An asparagine lay at the heart of the site, set in a helix among aromatic and basic neighbours and able both to donate and to accept hydrogen bonds. It belonged to the target, an HPt domain-containing protein from Eggerthia catenaformis, and the binder placed against it was a nanobody of 112 residues. Nothing was measured at the bench, and every structure and outcome described here was computed.

The target had the sequence: MNKYEQHGINYQEAMNRFFQDEDLYVSFLKKFPNDPSYNELIHALNKHDFVHAFEAAHKLKGVTGNLSLKTLYSNVCILVEELRCQNNTDYDRLMKPITSSYLKIIDFIHTL

The starting nanobody had the sequence: EVQLVESGGGLVQAGGSLRLSCVASGIDLEFELVAWYRQPPGNERDWVATIFFEDTLYADSVKGRFTVSRDNAKNTLYLQMNSLEPEDTATYYCWDNLGQIWGQGTLVTVSS

The two are predicted to dock like this:
Amino acid sequence: MNKYEQHGINYQEAMNRFFQDEDLYVSFLKKFPNDPSYNELIHALNKHDFVHAFEAAHKLKGVTGNLSLKTLYSNVCILVEELRCQNNTDYDRLMKPITSSYLKIIDFIHTL
Amino acid sequence: EVQLVESGGGLVQAGGSLRLSCVASGIDLEFELVAWYRQPPGNERDWVATIFFEDTLYADSVKGRFTVSRDNAKNTLYLQMNSLEPEDTATYYCWDNLGQIWGQGTLVTVSS
Repeated sequence: MNKYEQHGINYQEAMNRFFQDEDLYVSFLKKFPNDPSYNELIHALNKHDFVHAFEAAHKLKGVTGNLSLKTLYSNVCILVEELRCQNNTDYDRLMKPITSSYLKIIDFIHTL
Repeated sequence: EVQLVESGGGLVQAGGSLRLSCVASGIDLEFELVAWYRQPPGNERDWVATIFFEDTLYADSVKGRFTVSRDNAKNTLYLQMNSLEPEDTATYYCWDNLGQIWGQGTLVTVSS
């Protein structure tokens, strides 16, 4: 299993989307730690600002989907739907797997 | 459902400029990794430039001459091409990464 798959990335999907240009993919992958969406999501949820939480989660979904960060993407999709429906749910519980997979991806990207 | 429509191609003399447009429907380009590719006559499709949120990347052959940008209000991707050379002659396509959708292309011919 290659290093990308070990860290929750769908490598074949990424290569299909980037036409086998791994250097191009990695160039955008290295920009992911600078994306503010995760921190904006955390901040908005801490303030119970669910409008801005939805906006941040939706942006994070787009970012993770385009980069084929399959584990983080899947976890964010669940949160986005709960926020879209304005459900009264335990958002701290939903955030645990998001935070775990986010930190794992950030650490991986720093080794590249 | 999702459609990308390029325009702005044409015949231009070497040293000249063109601005290509790609209008999207069915998706919000703001949240997409979108790119310009080009296919020179009789050759494979080559990556030109990518924009993803606020980040841009360019192929070495076009750095300093081409600028990719996006107008979110018009849902339109642009490619400003300056200092055109005959080697820039190609059909230019816009590409949406997440949907894996191409536009129909717009032909650019650069005469010496």

Residues were numbered sequentially along each chain, without an antibody numbering scheme. In the starting model, the target's asparagine, N66, formed hydrogen bonds with the backbone of binder F31 and L33 in CDR1 and with N97 in CDR3. The binder's CDR2 covered target F28, K31, K59 and V63, while its Y37, W95 and W102 gathered around target F19, which sat in a loop. Each design made one swap in the binder and was compared with the reference, the best design up to that point.

With F53G in CDR2, engagement with the target was predicted to be preserved. The phenylalanine had rested against target K59 and V63, whereas glycine kept no steady contact. That a whole ring could go without evident cost suggested that its packing contributed little. The reference stayed as it was.

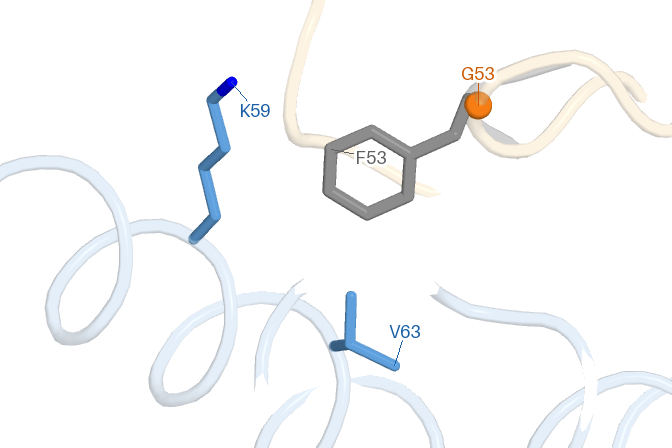
F53G near target K59 and V63, with the old side chain in gray, the new one in orange and the target's residues in blue. Here and below, any dashes link polar atoms that lie close in one sampled model; the text goes by what most predictions agree on, which may be fewer bonds.

The T50I variant, also in CDR2, was expected to bind more weakly than the reference. Threonine had packed against target F28, but isoleucine met F19 and L24 instead. Binder L57 moved from target K31 to L24, binder W47 lost L24, and binder F53 lost K59. The larger side chain seemed to disturb the seating of its neighbours, and it was not kept.

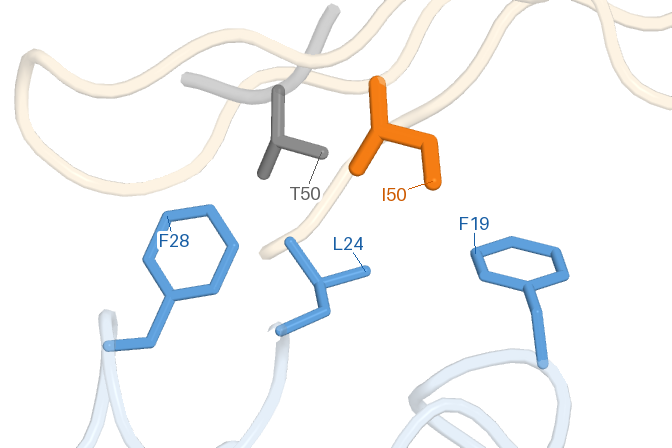
T50I with target F19, L24 and F28.

Introducing L33F in CDR1 lowered predicted binding, and leucine was retained. Both residues touched target F18, F28 and N66 and made the backbone hydrogen bond to N66, and the variant even added a backbone hydrogen bond from binder L98 to target R17. The contacts did not account for the loss, although a rigid ring may have fitted less comfortably among the target's aromatics.

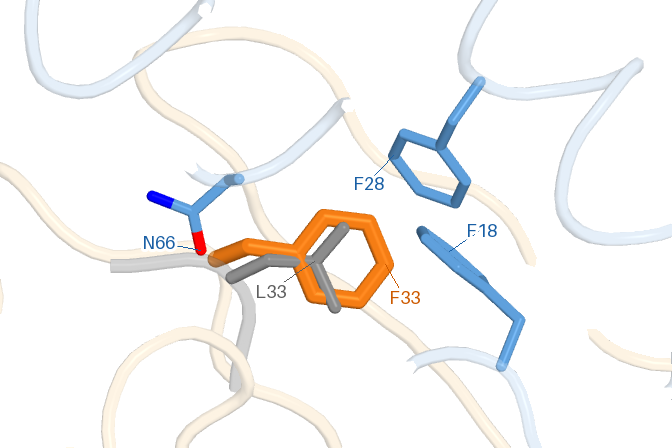
L33F with target F18, F28 and N66.

When the binder took on L98V in CDR3, its modelled engagement was impaired. Leucine had lain over target G65, where the absence of a side chain lets a partner approach the helix closely. The shorter valine touched R17 and N66 instead and perhaps could not cover the same surface, so leucine stayed.

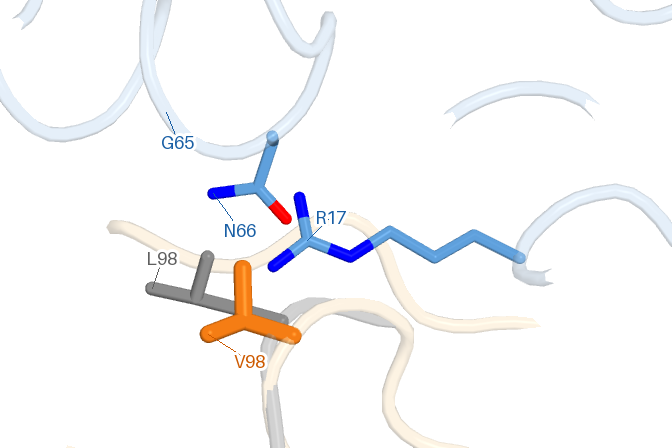
L98V with target R17, G65 and N66.

The neighbouring N97L variant was expected to bind far more weakly, and the model could no longer place it on the target with confidence. Asparagine had packed against target R17 and hydrogen bonded to both the side chain and the backbone of N66. Leucine is similar in size but has no amide, which pointed to the lost polar pairing as the cause. The swap was discarded.

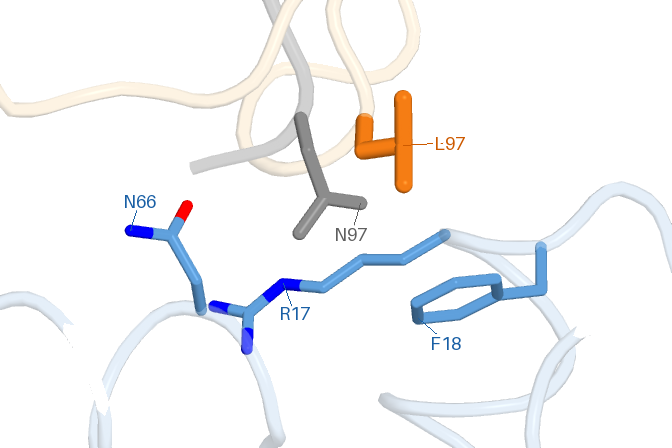
N97L with target R17, F18 and N66.

Introducing E32S in CDR1 raised predicted binding. Glutamate and serine alike only grazed target N66, but elsewhere binder E54 gained a salt bridge with target K59. The benefit was presumably indirect, perhaps arising from the way CDR1 settled beside CDR2. This design became the reference.

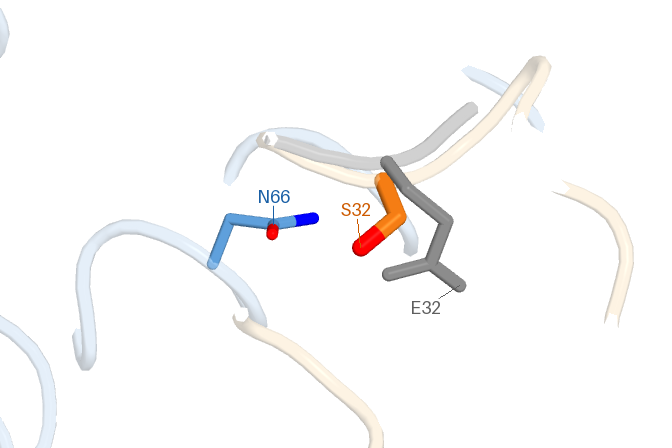
E32S with target N66.

With N97G, engagement was predicted to be severely impaired, and no reliable arrangement of the complex emerged. Glycine could offer neither the packing on target R17 nor the amide that had paired with N66. Since leucine had fared just as poorly, crowding alone was an unlikely explanation. Asparagine was kept.

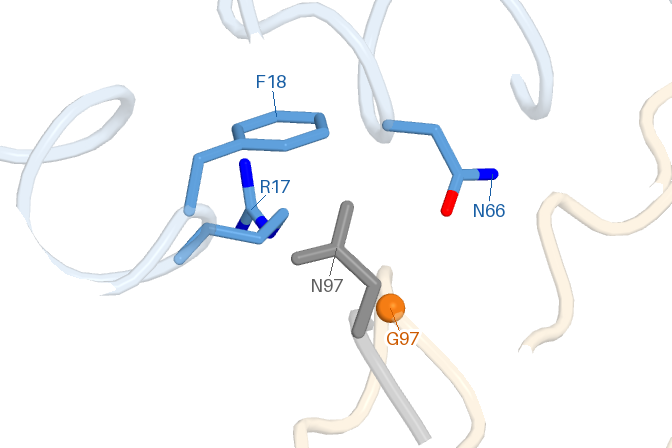
N97G with target R17, F18 and N66.

One would have expected the T50R variant, from its model, to bind far more weakly than the reference. The threonine's contact with target F28 gave way to a complex too uncertain to interpret. A long, charged side chain probably had no room against this hydrophobic surface, and the swap was dropped.

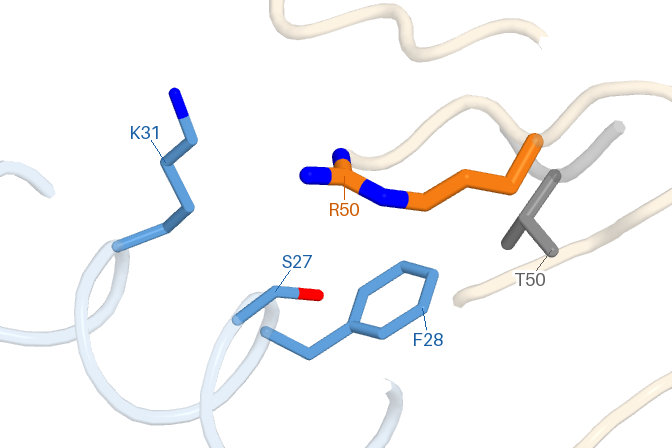
T50R with target S27, F28 and K31.

Introducing L33I lowered computed binding and was not carried forward. Isoleucine kept target F18 and N66, including the backbone hydrogen bond, but no longer reached F28. Binder N97 gained a backbone hydrogen bond to target R17, while the E54 salt bridge disappeared. Taken with the phenylalanine result, this suggested that the position required leucine's particular shape as well as its hydrophobicity.

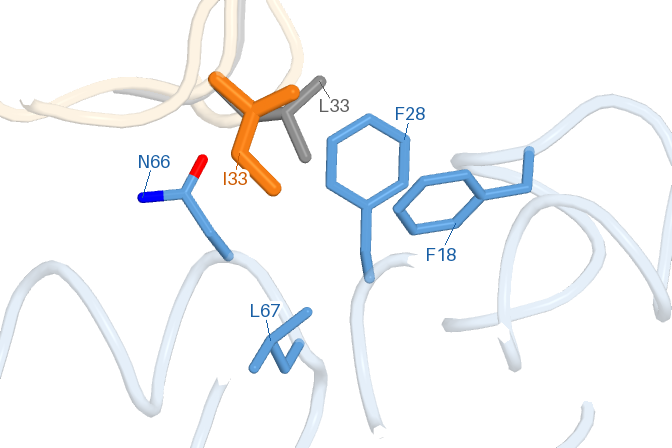
L33I with target F18, F28, N66 and L67.

When the binder took on F31L in CDR1, its predicted engagement was about the same, and the reference stood. Leucine gave up the ring's packing on target H58 and K59 but kept the backbone hydrogen bond to N66. The E54 salt bridge was lost as well, so neither it nor the aromatic packing appeared indispensable.

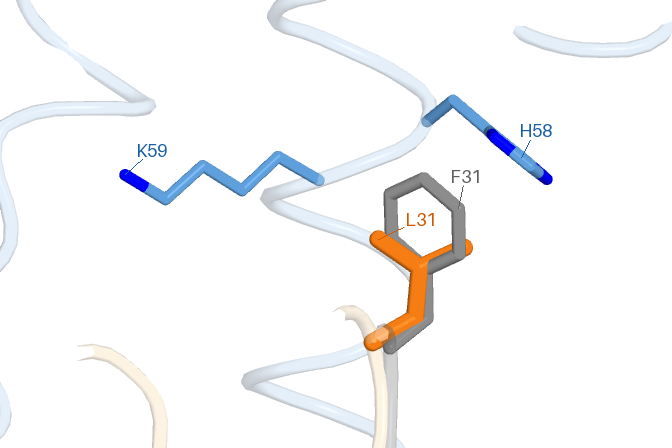
F31L with target H58 and K59.

The F53M variant was expected to bind about as tightly as the reference, and did not replace it. Methionine kept target V63, left K59 and reached K31, F32 and D35, while the E54 salt bridge again lapsed. With glycine and methionine both tolerated, this position seemed to have little say in the outcome.

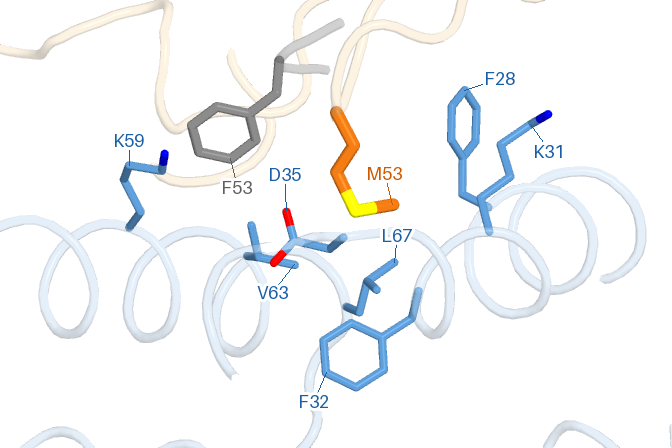
F53M with target K31, F32, D35, K59 and V63.

Introducing N97L again, now alongside S32, sharply lowered predicted binding. As before, the asparagine's hydrogen bonds to target N66 were forfeited and the binder could not be positioned with any certainty. The gain in CDR1 evidently did not compensate, and the reference was unchanged.

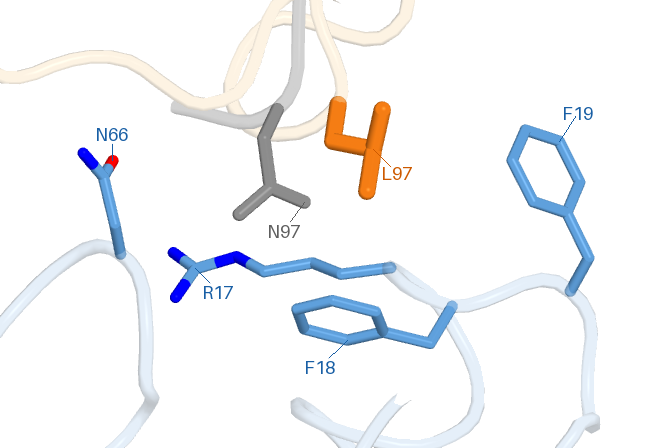
N97L with target R17, F18, F19 and N66.

With S32Q, modelled engagement was impaired, so serine remained. Glutamine, like serine, scarcely met target N66. The E54 salt bridge was lost, but binder D55 gained one with target K31, and binder L98 gained a backbone hydrogen bond to R17. These mixed changes gave no clear cause, though glutamine did restore a side chain as long as the original glutamate.

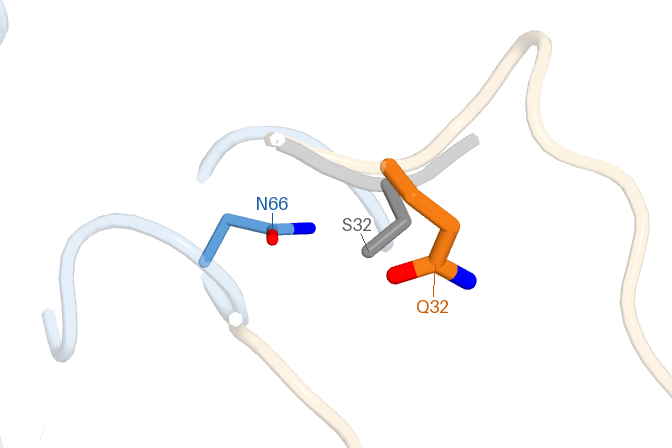
S32Q with target N66.

The F52L variant in CDR2 was expected to bind more tightly than the reference. Phenylalanine had touched target F28, V63, N66 and L67, whereas leucine kept only F28 and N66, and binder L57 newly reached target S27. A smaller hydrophobic residue may have let the loop settle more comfortably against the helices. This design, carrying both E32S and F52L, became the reference.

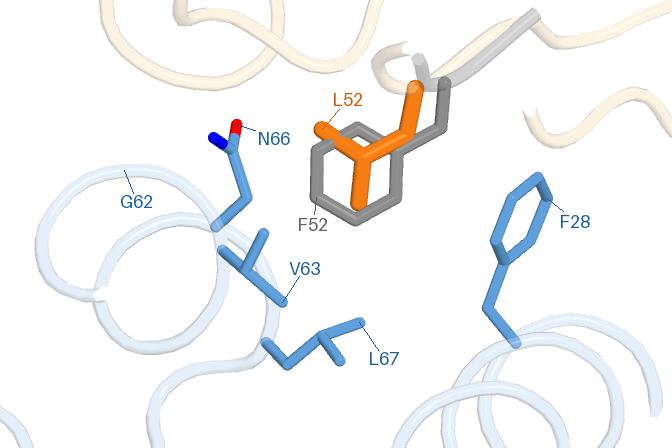
F52L with target F28, G62, V63, N66 and L67.

Introducing S32A greatly lowered predicted binding, and the swap was rejected. Alanine brushed target N66 just as serine had, and the E54 salt bridge vanished, though other designs had lost that bridge harmlessly. Smallness alone was therefore not enough. Serine's hydroxyl may have helped to hold the shape of CDR1, but the contacts did not show this.

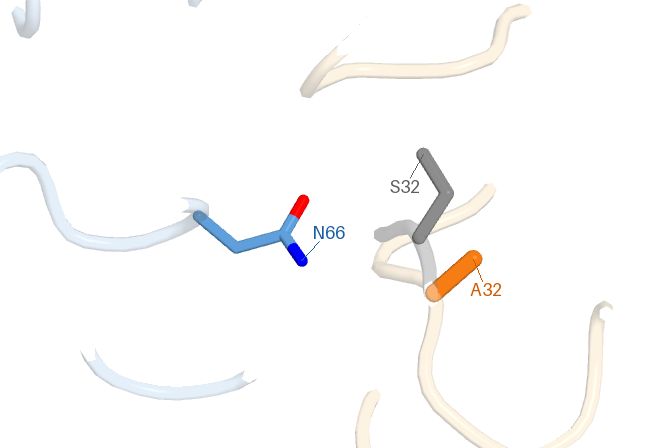
S32A with target N66.

When the binder took on T50D, its engagement was predicted to be severely impaired, with no trustworthy placement on the target. Aspartate is close to threonine in size, but it would have set a charge beside the ring of target F28, where shedding water is costly. Charge of either sign thus seemed unwelcome, and threonine stayed.

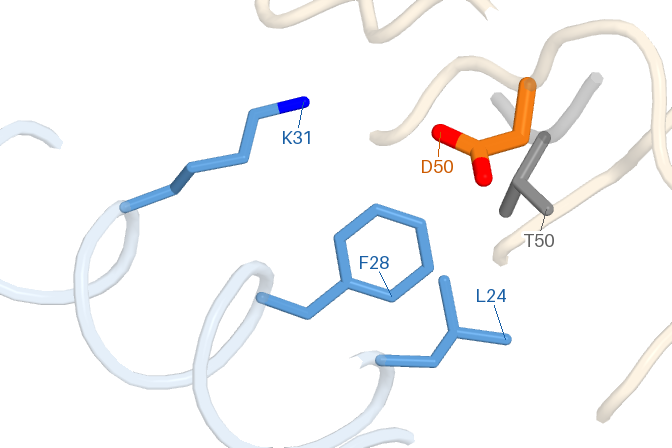
T50D with target L24, F28 and K31.

The L98G variant was expected to bind more weakly and was set aside. In this reference the leucine packed against target N66, whereas glycine made only glancing contact with R17 and N66. Binder Q100 lost its packing on R17, although N97 gained a backbone hydrogen bond to it. As with valine, shortening the side chain appeared to remove useful cover.

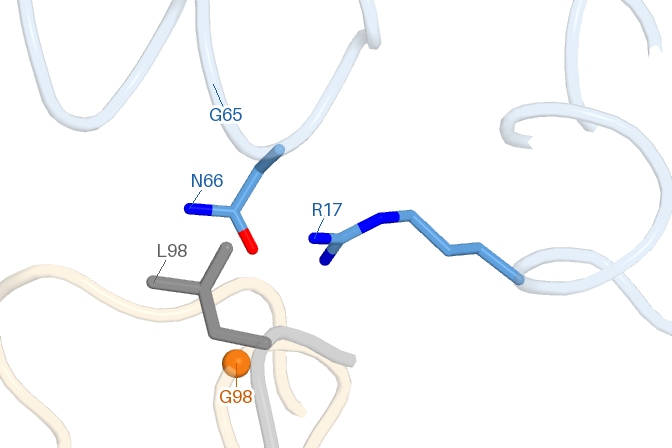
L98G with target R17, G65 and N66.

Introducing S32Q again, this time alongside L52, lowered computed binding. Both residues remained at the margin of target N66 and no other contact changed, leaving the loss unexplained. It did indicate that glutamine could be unfavorable even without a change in the E54 salt bridge. Serine was retained.

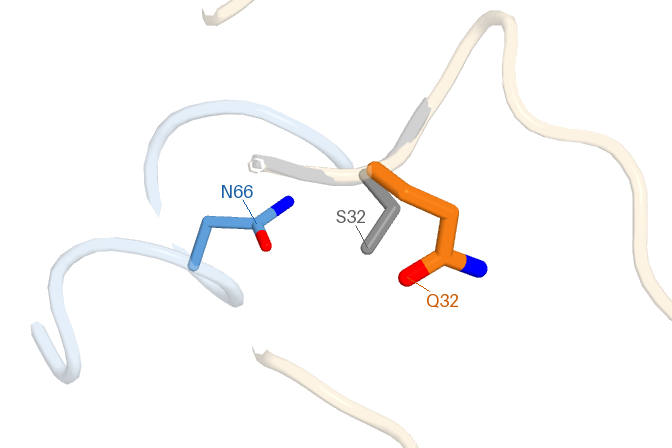
S32Q with target N66.

With F31H, predicted engagement was greatly impaired, and phenylalanine was kept. Histidine preserved the packing on target H58 and the backbone hydrogen bond to N66. Binder N97 gained a backbone hydrogen bond to target R17 and the E54 salt bridge was lost, which hardly explained so large an effect. Because leucine had been tolerated, hydrophobicity may have mattered more here than a ring.

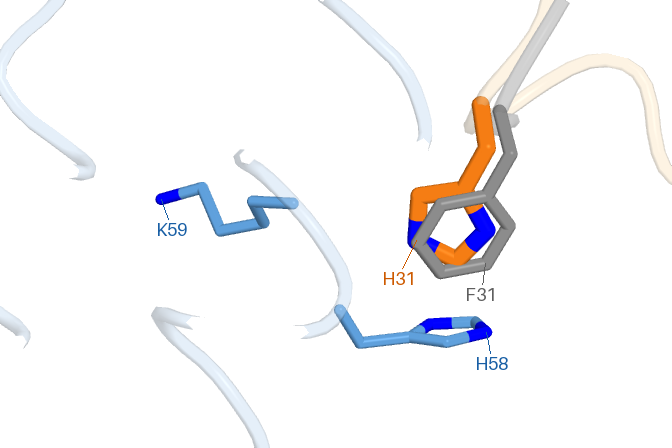
F31H with target H58 and K59.

The best design overall carried E32S and F52L. It was predicted to bind far better than the starting nanobody, and its interface was modelled with confidence.

Its sequence was: EVQLVESGGGLVQAGGSLRLSCVASGIDLEFSLVAWYRQPPGNERDWVATILFEDTLYADSVKGRFTVSRDNAKNTLYLQMNSLEPEDTATYYCWDNLGQIWGQGTLVTVSS

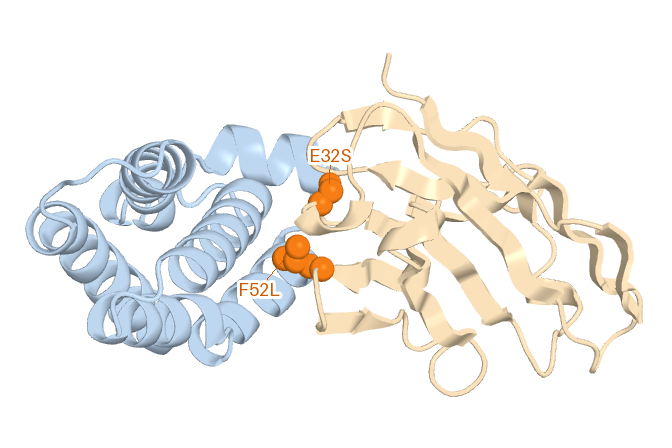
The whole final complex, with the target in pale blue, the binder in pale orange and the side chains that differ from the start as orange spheres.

Taken together, the predictions favored a binder organized around target N66, with asparagine at binder position 97 to pair with it and the backbone of positions 31 and 33 adding hydrogen bonds. Around this polar centre they favored hydrophobic side chains of the proper shape: leucine at 33 against target F18 and F28, leucine at 52 against F28 and N66, leucine at 98 near G65 and N66, and phenylalanine or leucine at 31. Position 50 was best served by a small, uncharged threonine against F28, and position 32 by serine, despite its slight contact. Position 53 was permissive. Binder Y37, W95 and W102 still surrounded target F19, but their contribution was never tested.

The predictions weighed most heavily against removing the amide at binder position 97, placing a charge at 50, and using alanine at 32 or histidine at 31. They also disfavored isoleucine at 50, phenylalanine or isoleucine at 33, long side chains at 32 and shorter ones at 98. Extra contacts were a poor guide on this target, since new hydrogen bonds to R17 repeatedly accompanied weaker predicted binding, while the favored leucine at 52 touched less of the target than the ring it replaced.